The target was a bacterial glyoxalase/bleomycin resistance protein/dioxygenase, with the sequence: MKVVPDGYHTVTPWMISPGNTAQLIDFVVGVFDATELSRVGVGGVIGHAEVRIGDSVVMMFDKPEWPRTPAFLRLYVADDAEVLRRAAERGATVVTEPTELFWGDRVSRFRDPFGHLWWIHQRVAEPTEQELNQRLNDPEFVKAMEYVQSAQFFPNR

The starting design was a 65-residue minibinder: SLPLSEKGKRAIKNVFETWLINPDAAAQQARAMGVDITGINMKKLTKKDELRIYDGLVKKLKEMQ

Here is the predicted structure of the unmutated complex.
């Protein structure tokens, strides 16, 4: 008997929403091309749901009586700019437009309409040591670091 | 000397990504690796600051290879 059942990893995130998990599922499916695996609930309130994003399962449920409990998810995706565009079309607040940093990750960040935070990376280069040095001397990468560093990316109250 | 390894490049990436979230922790990590962080504005790295951090990290990481 395996420690971790097939289809899961050792760690599974929980995303907890105040009563709009059904809409969160639609958002995640549309933004990340995710697969809804299951849901159970009564009267539009989700008691348990599972969605697969890439290779990872995310569990979700509604708990209106809890304090707001924002999730903060850090992902690697195939196309972060497309993810961001889809999120913005679906009501997300853009925090960081797609920005390549000197180490070859392009970063995009947004807050979703459900109170959750998304930090999205796409690997767009694998610089050599010489290329890293060149990028650190390039004013465009210096500006990129300043831009990304300047944003306040914290949960809203 | 040897070029910086893939593990070393990942370590540099991790320090600078940490700077985007927790500048004080990133600065302490860089200081522990021998970087002089005196006078750096942790929340607004300049080009000189980035190069000083990078060069210090590269030096230390190569010594550890």
């Amino acid at each position: 008997m395996k420690v971790v059942p097939d289809g899961y990893h050792t760690v599974t995130p929980w995303m907890i929403s105040p009563g709009n998990t059904a809409q969160l599922i639609d958002f995640v499916v549309g933004v990340f091309d995710a697969t809804e695996l299951s849901r159970v609930g009564v009267g539009g309130v989700i008691g348990h749901a599972e969605v697969r994003i890439g290779d990872s399962v995310v569990m979700m449920f509604d708990k209106p009586e809890w304090p707001r409990t924002p999730a903060f998810l850090r992902l690697y995706v195939a196309d972060d700019a497309e993810v961001l565009r889809r999120a913005a079309e679906r009501g997300a607040t853009v925090v960081t437009e797609p920005t390549e940093l000197f180490w070859g990750d392009r970063v995009s960040r947004f807050r979703d309409p459900f109170g959750h935070l998304w930090w999205i990376h796409q690997r767009v280069a694998e610089p050599t040591e010489q290329e890293l040095n060149q990028r650190l001397n390039d004013p465009e990468f210096v500006k990129a670091m300043e831009y990304v560093q300047s944003a306040q990316f914290f949960p809203n109250r | 000397s040897l070029p910086l390894s893939e593990k070393g490049k990942r370590a540099i990436k991790n320090v600078f990504e940490t700077w985007l979230i927790n500048p004080d922790a990133a600065a302490q990590q860089a200081r522990a690796m021998g970087v002089d962080i005196t006078g750096i504005n942790m929340k607004k790295l300049t080009k000189k600051d980035e190069l000083r951090i990078y060069d210090g990290l590269v030096k230390k990481l190569k010594e550890m290879q």

The site had two parts. Binder helix 1 lay against the target's aromatic Phe102, Trp103 and Trp119, beside the charged Arg74 and Asp105. Binder helix 3 followed a largely helical target surface including Glu129, Leu132, Leu136, Val142 and Met145. Below, residues numbered above 65 belong to the target, and all others to the binder. Both structures and binding effects were computed rather than measured, and may be mistaken.

## Variant 1

Lys13Glu + Leu20His greatly weakened the predicted interaction relative to the starting design, the first incumbent. Lys13 had formed a salt bridge with target Asp105, while Leu20 had nestled among Trp103, Trp119, Met145 and Val148. The variant could not be placed reliably. Charge repulsion, a polar ring in a hydrophobic pocket, or both may have been responsible.

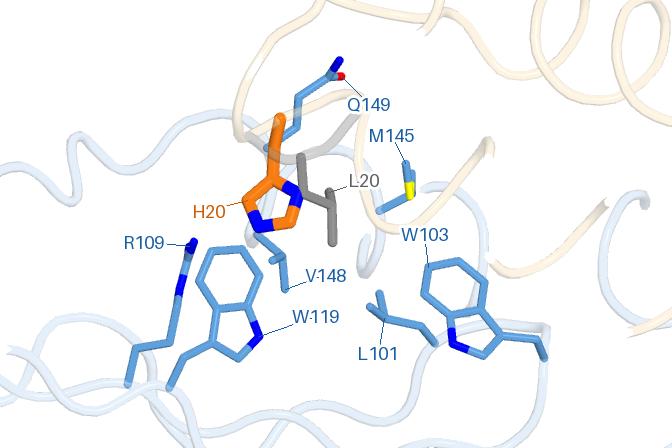
Leu20His is overlaid on the earlier pose near target Trp103, Trp119 and Met145, with the old side chain gray, the new orange and target residues blue. Dashes in these pictures mark polar contacts in a single prediction; only those that persist from model to model count as bonds in the text.

## Variant 2

Lys47Asn + Asp55Pro, compared with the incumbent, was predicted to reduce affinity. Lys47 had rested on target Asn137 and Val142, whereas Asp55 only grazed Asn133. No dependable binding mode emerged. Proline may have disrupted helix 3, although its effect was not isolated.

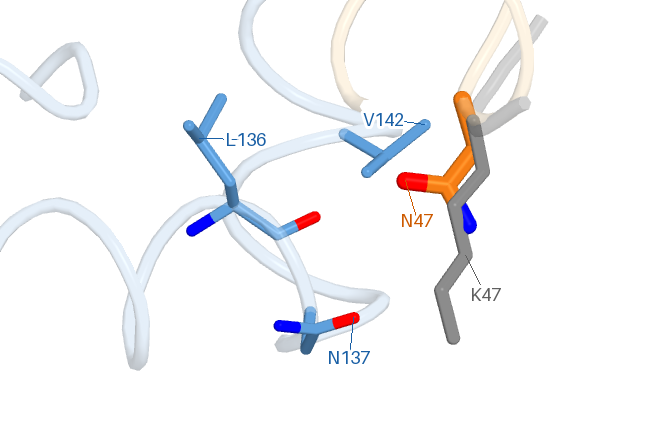
Lys47Asn is shown with target Leu136, Asn137 and Val142.

## Variant 3

Glu17Leu + Val58Asp sharply weakened modelled binding and left the complex uncertain. Leucine could reproduce neither the salt bridge from Glu17 to target Arg74 nor its hydrogen bond to Trp103. Aspartate at position 58 may also have repelled Glu129, which the valine had brushed.

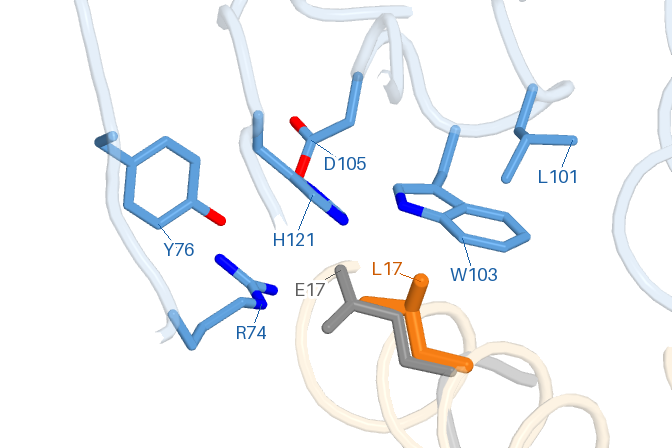
Glu17Leu is overlaid on the earlier pose near target Arg74, Trp103 and Asp105.

## Variant 4

The main finding for Leu20Tyr + Ile21Phe was a much weaker predicted interaction. Both original side chains had contacted target Trp119, with Leu20 also reaching Trp103 and Met145. The new contacts could not be established, but the aromatic rings may have been too bulky for this pocket.

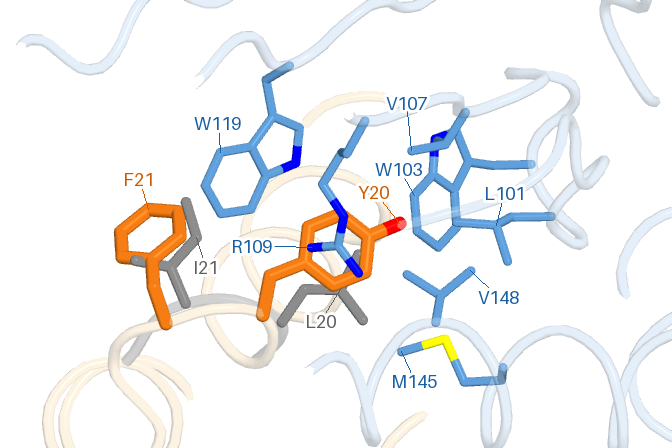
Leu20Tyr + Ile21Phe is shown with target Trp103, Trp119 and Met145.

## Variant 5

Glu50Asp + Tyr54Asn was predicted to bind far less tightly than the incumbent. Glu50 had lain against target Met145, and Tyr54 against Leu132 and Leu136. No reliable arrangement was found, plausibly because short polar side chains could not cover this hydrophobic surface.

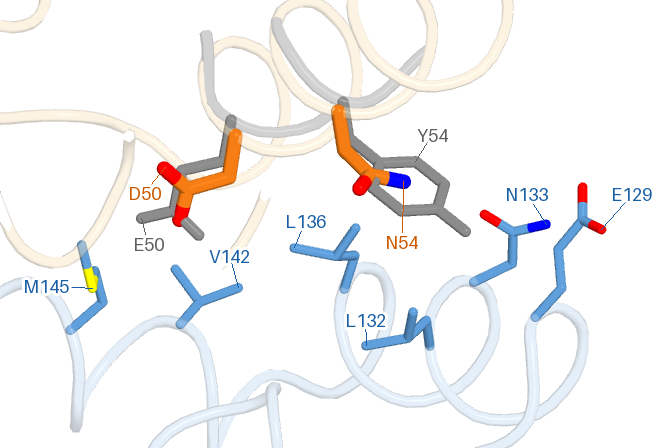
Glu50Asp + Tyr54Asn is shown with target Leu132, Leu136 and Met145.

## Variant 6

Trp19Thr left computed binding essentially unchanged and was not retained. Tryptophan and threonine alike only skimmed target Met145 and Gln149, suggesting that the large ring contributed little here.

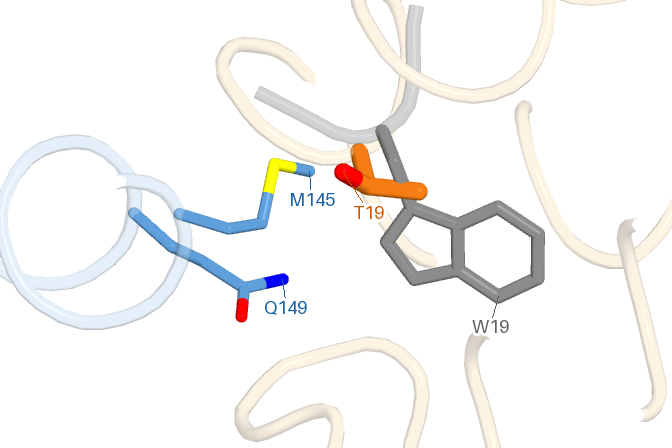
Trp19Thr is shown with target Met145 and Gln149.

## Variant 7

The predicted effect of Leu4Lys was a weaker interaction. Leu4, in the loop before helix 1, had met target Glu129 through packing and a backbone hydrogen bond. Lysine offered a complementary charge, yet the binder's position became uncertain, so the leucine's packing may have mattered more.

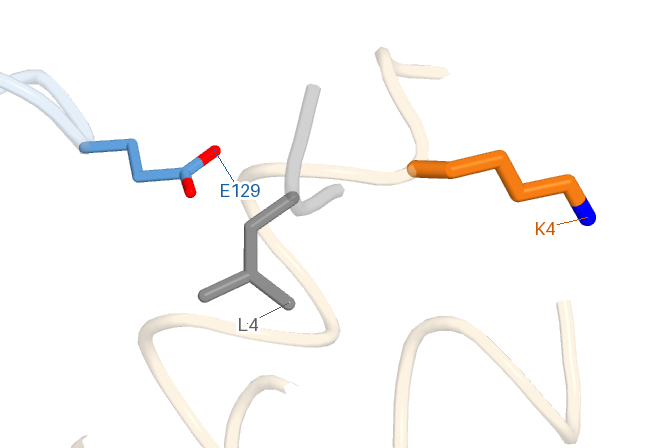
Leu4Lys is overlaid on the earlier pose beside target Glu129.

## Variant 8

Lys9Ile was predicted to enhance affinity, and this variant became the incumbent. In helix 1, Lys9 had hydrogen-bonded to the backbone of target Pro127 and touched Leu132. Isoleucine gave up that bond, kept Leu132 and added Thr128, while binder Lys13 exchanged one like-charged neighbour, Arg74, for another, Arg123. Compact nonpolar packing may have helped in this particular background.

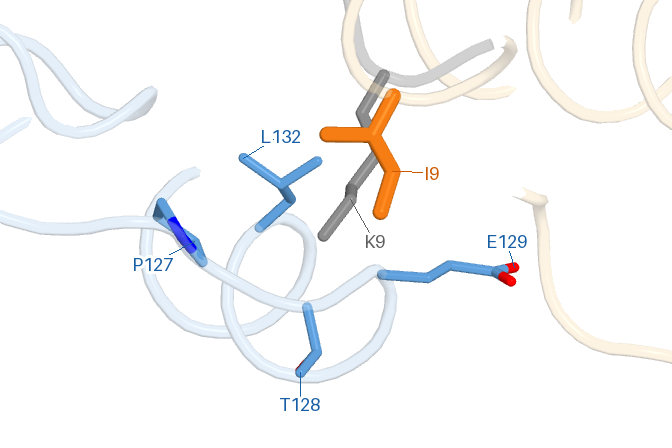
Lys9Ile is shown with target Pro127, Thr128 and Leu132.

## Variant 9

Ala32Gln + Tyr54Phe greatly weakened predicted binding, leaving no trustworthy model of the complex. Ala32, in helix 2, had made no persistent target contact. Tyr54 had packed against Leu132, Asn133 and Leu136 and hydrogen-bonded to the Glu129 backbone. Loss of its hydroxyl could not be separated from a possible effect of Gln32 on the binder's fold.

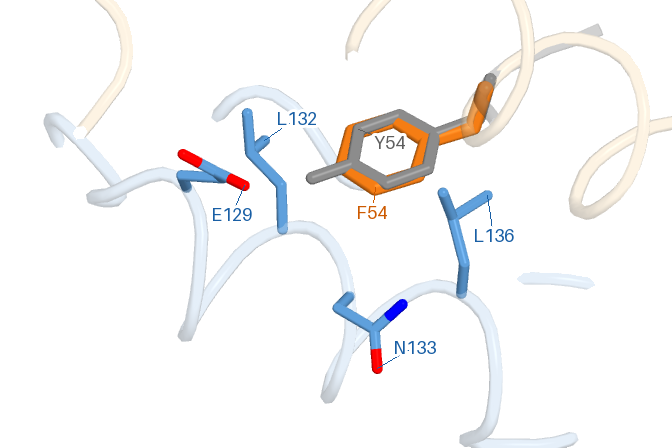
Tyr54Phe is shown with target Glu129, Leu132, Asn133 and Leu136.

## Variant 10

For Leu4His + Ile9Met, the result was a far weaker computed interaction. Leu4 had leaned on target Glu129, and Ile9 on Thr128 and Leu132. The replacements could not be positioned with confidence, and may have fitted less well than the branched aliphatic side chains.

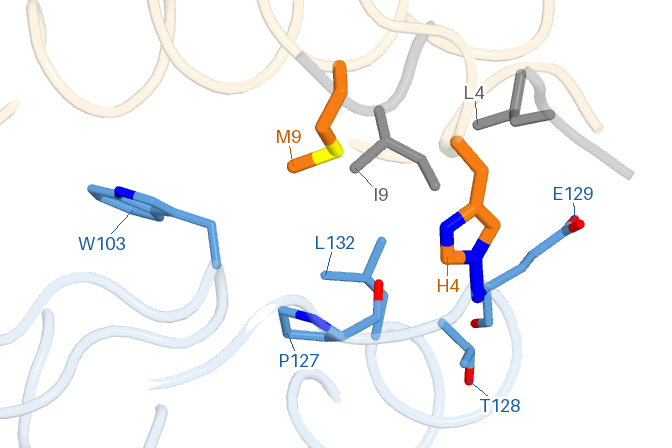
Leu4His + Ile9Met is shown with target Thr128, Glu129 and Leu132.

## Variant 11

Pro3Tyr + Glu17Asn, relative to the incumbent, was predicted to reduce affinity severely. Pro3 had only grazed target Glu129, whereas Glu17 had engaged Arg74 and Trp103. The new geometry was unresolved. Loss of the salt bridge was a plausible cause, as in variant 3, but neither variant changed Glu17 alone.

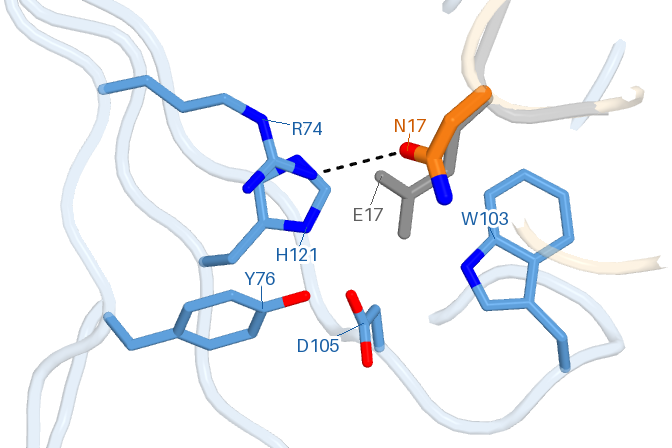
Glu17Asn is shown with target Arg74, Trp103 and Asp105.

## Variant 12

Glu50Phe + Tyr54Phe strengthened modelled binding, and both mutations joined Lys9Ile in the incumbent. Where Glu50 had reached only target Met145, Phe50 also covered Leu136 and Val142. Phe54 lost the hydrogen bond to Glu129 but preserved the ring's packing.

Elsewhere, binder Phe16 and Trp19 settled onto Met145, and Trp19 onto Gln149, while Leu20 left Trp119 and Met42 lost its backbone bond to Gln149. Since Tyr54Phe had also appeared in variant 9, hydrophobic coverage by Phe50 was an attractive explanation, though neither mutation was tested alone.

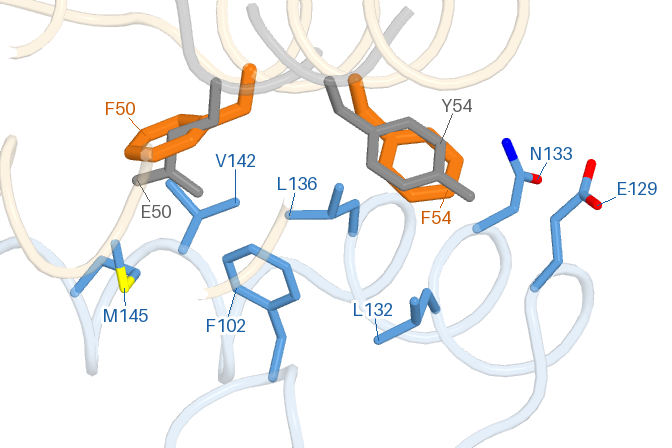
Glu50Phe + Tyr54Phe is shown with target Leu132, Leu136, Val142 and Met145.

## Variant 13

Trp19Tyr + Arg31Lys left the predicted interaction much as it was, and the incumbent stood. Tyrosine maintained the tryptophan's contacts with target Met145 and Gln149, and binder Leu20 regained Trp119. Position 31, in helix 2, had no lasting target contact with either side chain.

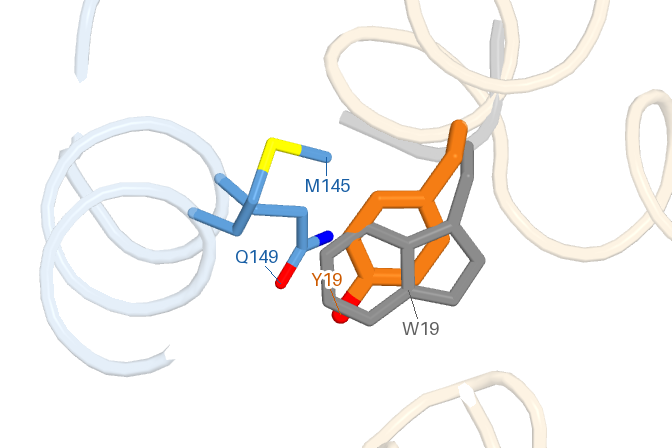
Trp19Tyr is shown with target Met145 and Gln149.

## Variant 14

Phe54Leu + Val58His was predicted to lower affinity far below that of the incumbent. Phe54 had spanned target Leu132, Asn133 and Leu136, with Val58 at the edge of Glu129. Reduced coverage by leucine or crowding by histidine was possible, but no reliable structure distinguished them.

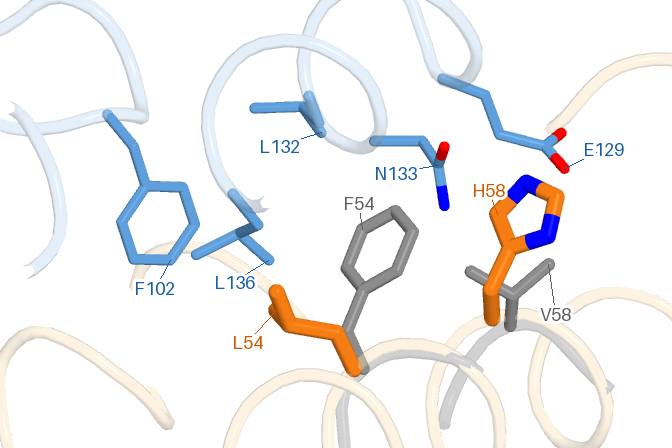
Phe54Leu + Val58His is overlaid on the earlier pose near target Glu129, Leu132 and Leu136.

## Variant 15

Thr18Ser + Lys47Arg weakened computed binding. Position 18 made no consistent target contact before or after. Arg47 still lay against Asn137 and Val142 and hydrogen-bonded to Asn137, but no longer to its backbone. Binder Trp19 lost its packing, although it and Met42 gained backbone bonds to Gln149, and Lys44 reached Glu146. These mixed changes did not clearly explain the decline.

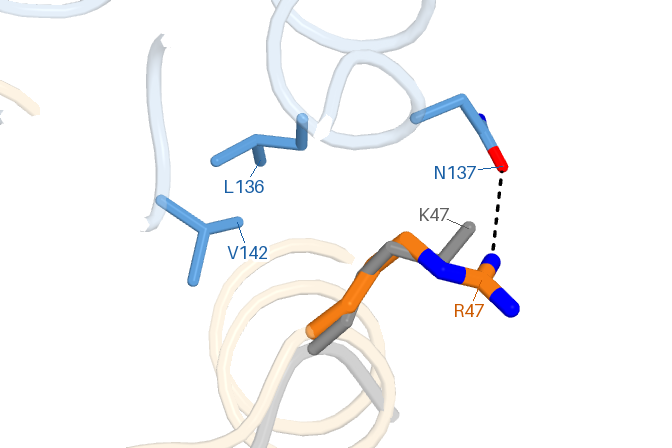
Lys47Arg is shown with target Leu136, Asn137 and Val142.

## Variant 16

The reversion Ile9Lys had little effect on the predicted interaction, so Ile9 stayed. Lysine recovered its hydrogen bond to the target's Pro127 backbone, and both side chains touched Leu132. Ile9 no longer packed against Thr128 in the incumbent, which may explain why its earlier advantage had faded.

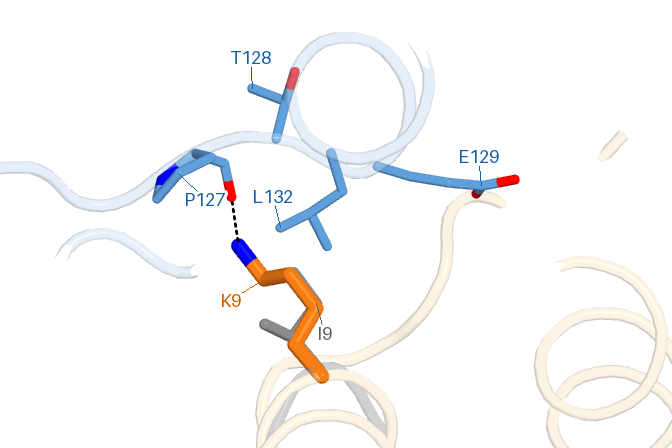
Ile9Lys is shown with target Pro127, Thr128 and Leu132.

## Variant 17

Pro3Asp + Lys47Gln was predicted to enhance affinity over the incumbent, and both mutations were kept. Lys47 had hydrogen-bonded to the backbone of target Asn137. Gln47 bonded to the backbones of both Leu136 and Asn137, giving up packing on Asn137 but retaining Val142. Asp3 replaced a glancing contact with a like charge near Glu129. The glutamine's bonding seemed the more favorable chemistry, but the contributions were not separated.

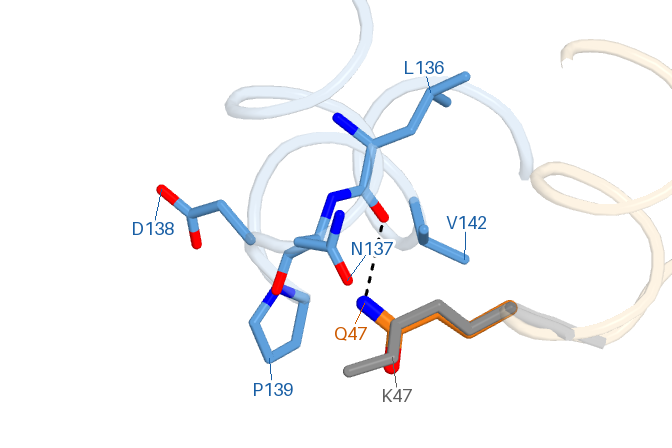
Lys47Gln is shown with target Leu136, Asn137 and Val142.

## Final design and target preferences

The best design overall carried Pro3Asp + Lys9Ile + Lys47Gln + Glu50Phe + Tyr54Phe. Its interface was modelled with confidence, and its predicted binding was far stronger than at the start.

Its sequence was: SLDLSEKGIRAIKNVFETWLINPDAAAQQARAMGVDITGINMKKLTQKDFLRIFDGLVKKLKEMQ

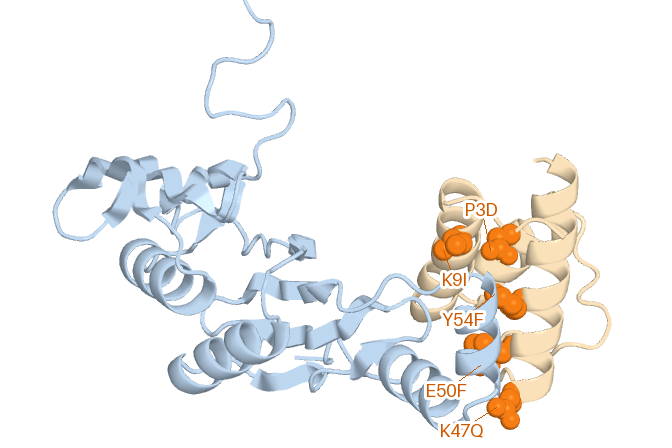
The final complex is shown with the target pale blue, the binder pale orange and side chains differing from the start as orange spheres.

The predictions favored hydrophobic packing bordered by specific polar contacts. On binder helix 3, this meant Phe50, Leu51 and an aromatic ring at position 54 over target Leu132, Leu136, Val142 and Met145, flanked by Gln47 bonding to the target backbone and Lys62 pairing with Glu129. On helix 1, it meant Phe16 against Phe102, aliphatic Leu20 and Ile21 against Trp103 and Trp119 respectively, Lys13 along Trp103, and an acid at position 17 facing Arg74. Leucine was preferred to lysine at position 4. Position 19 was tolerant, and position 9 accepted isoleucine or lysine once Phe50 and Phe54 were present.

Mostly on the evidence of paired mutations, the predictions argued against removing the acid at 17, introducing one at 13, placing rings at 20 and 21, shrinking 50 and 54, putting aspartate or histidine at 58, or introducing proline into helix 3.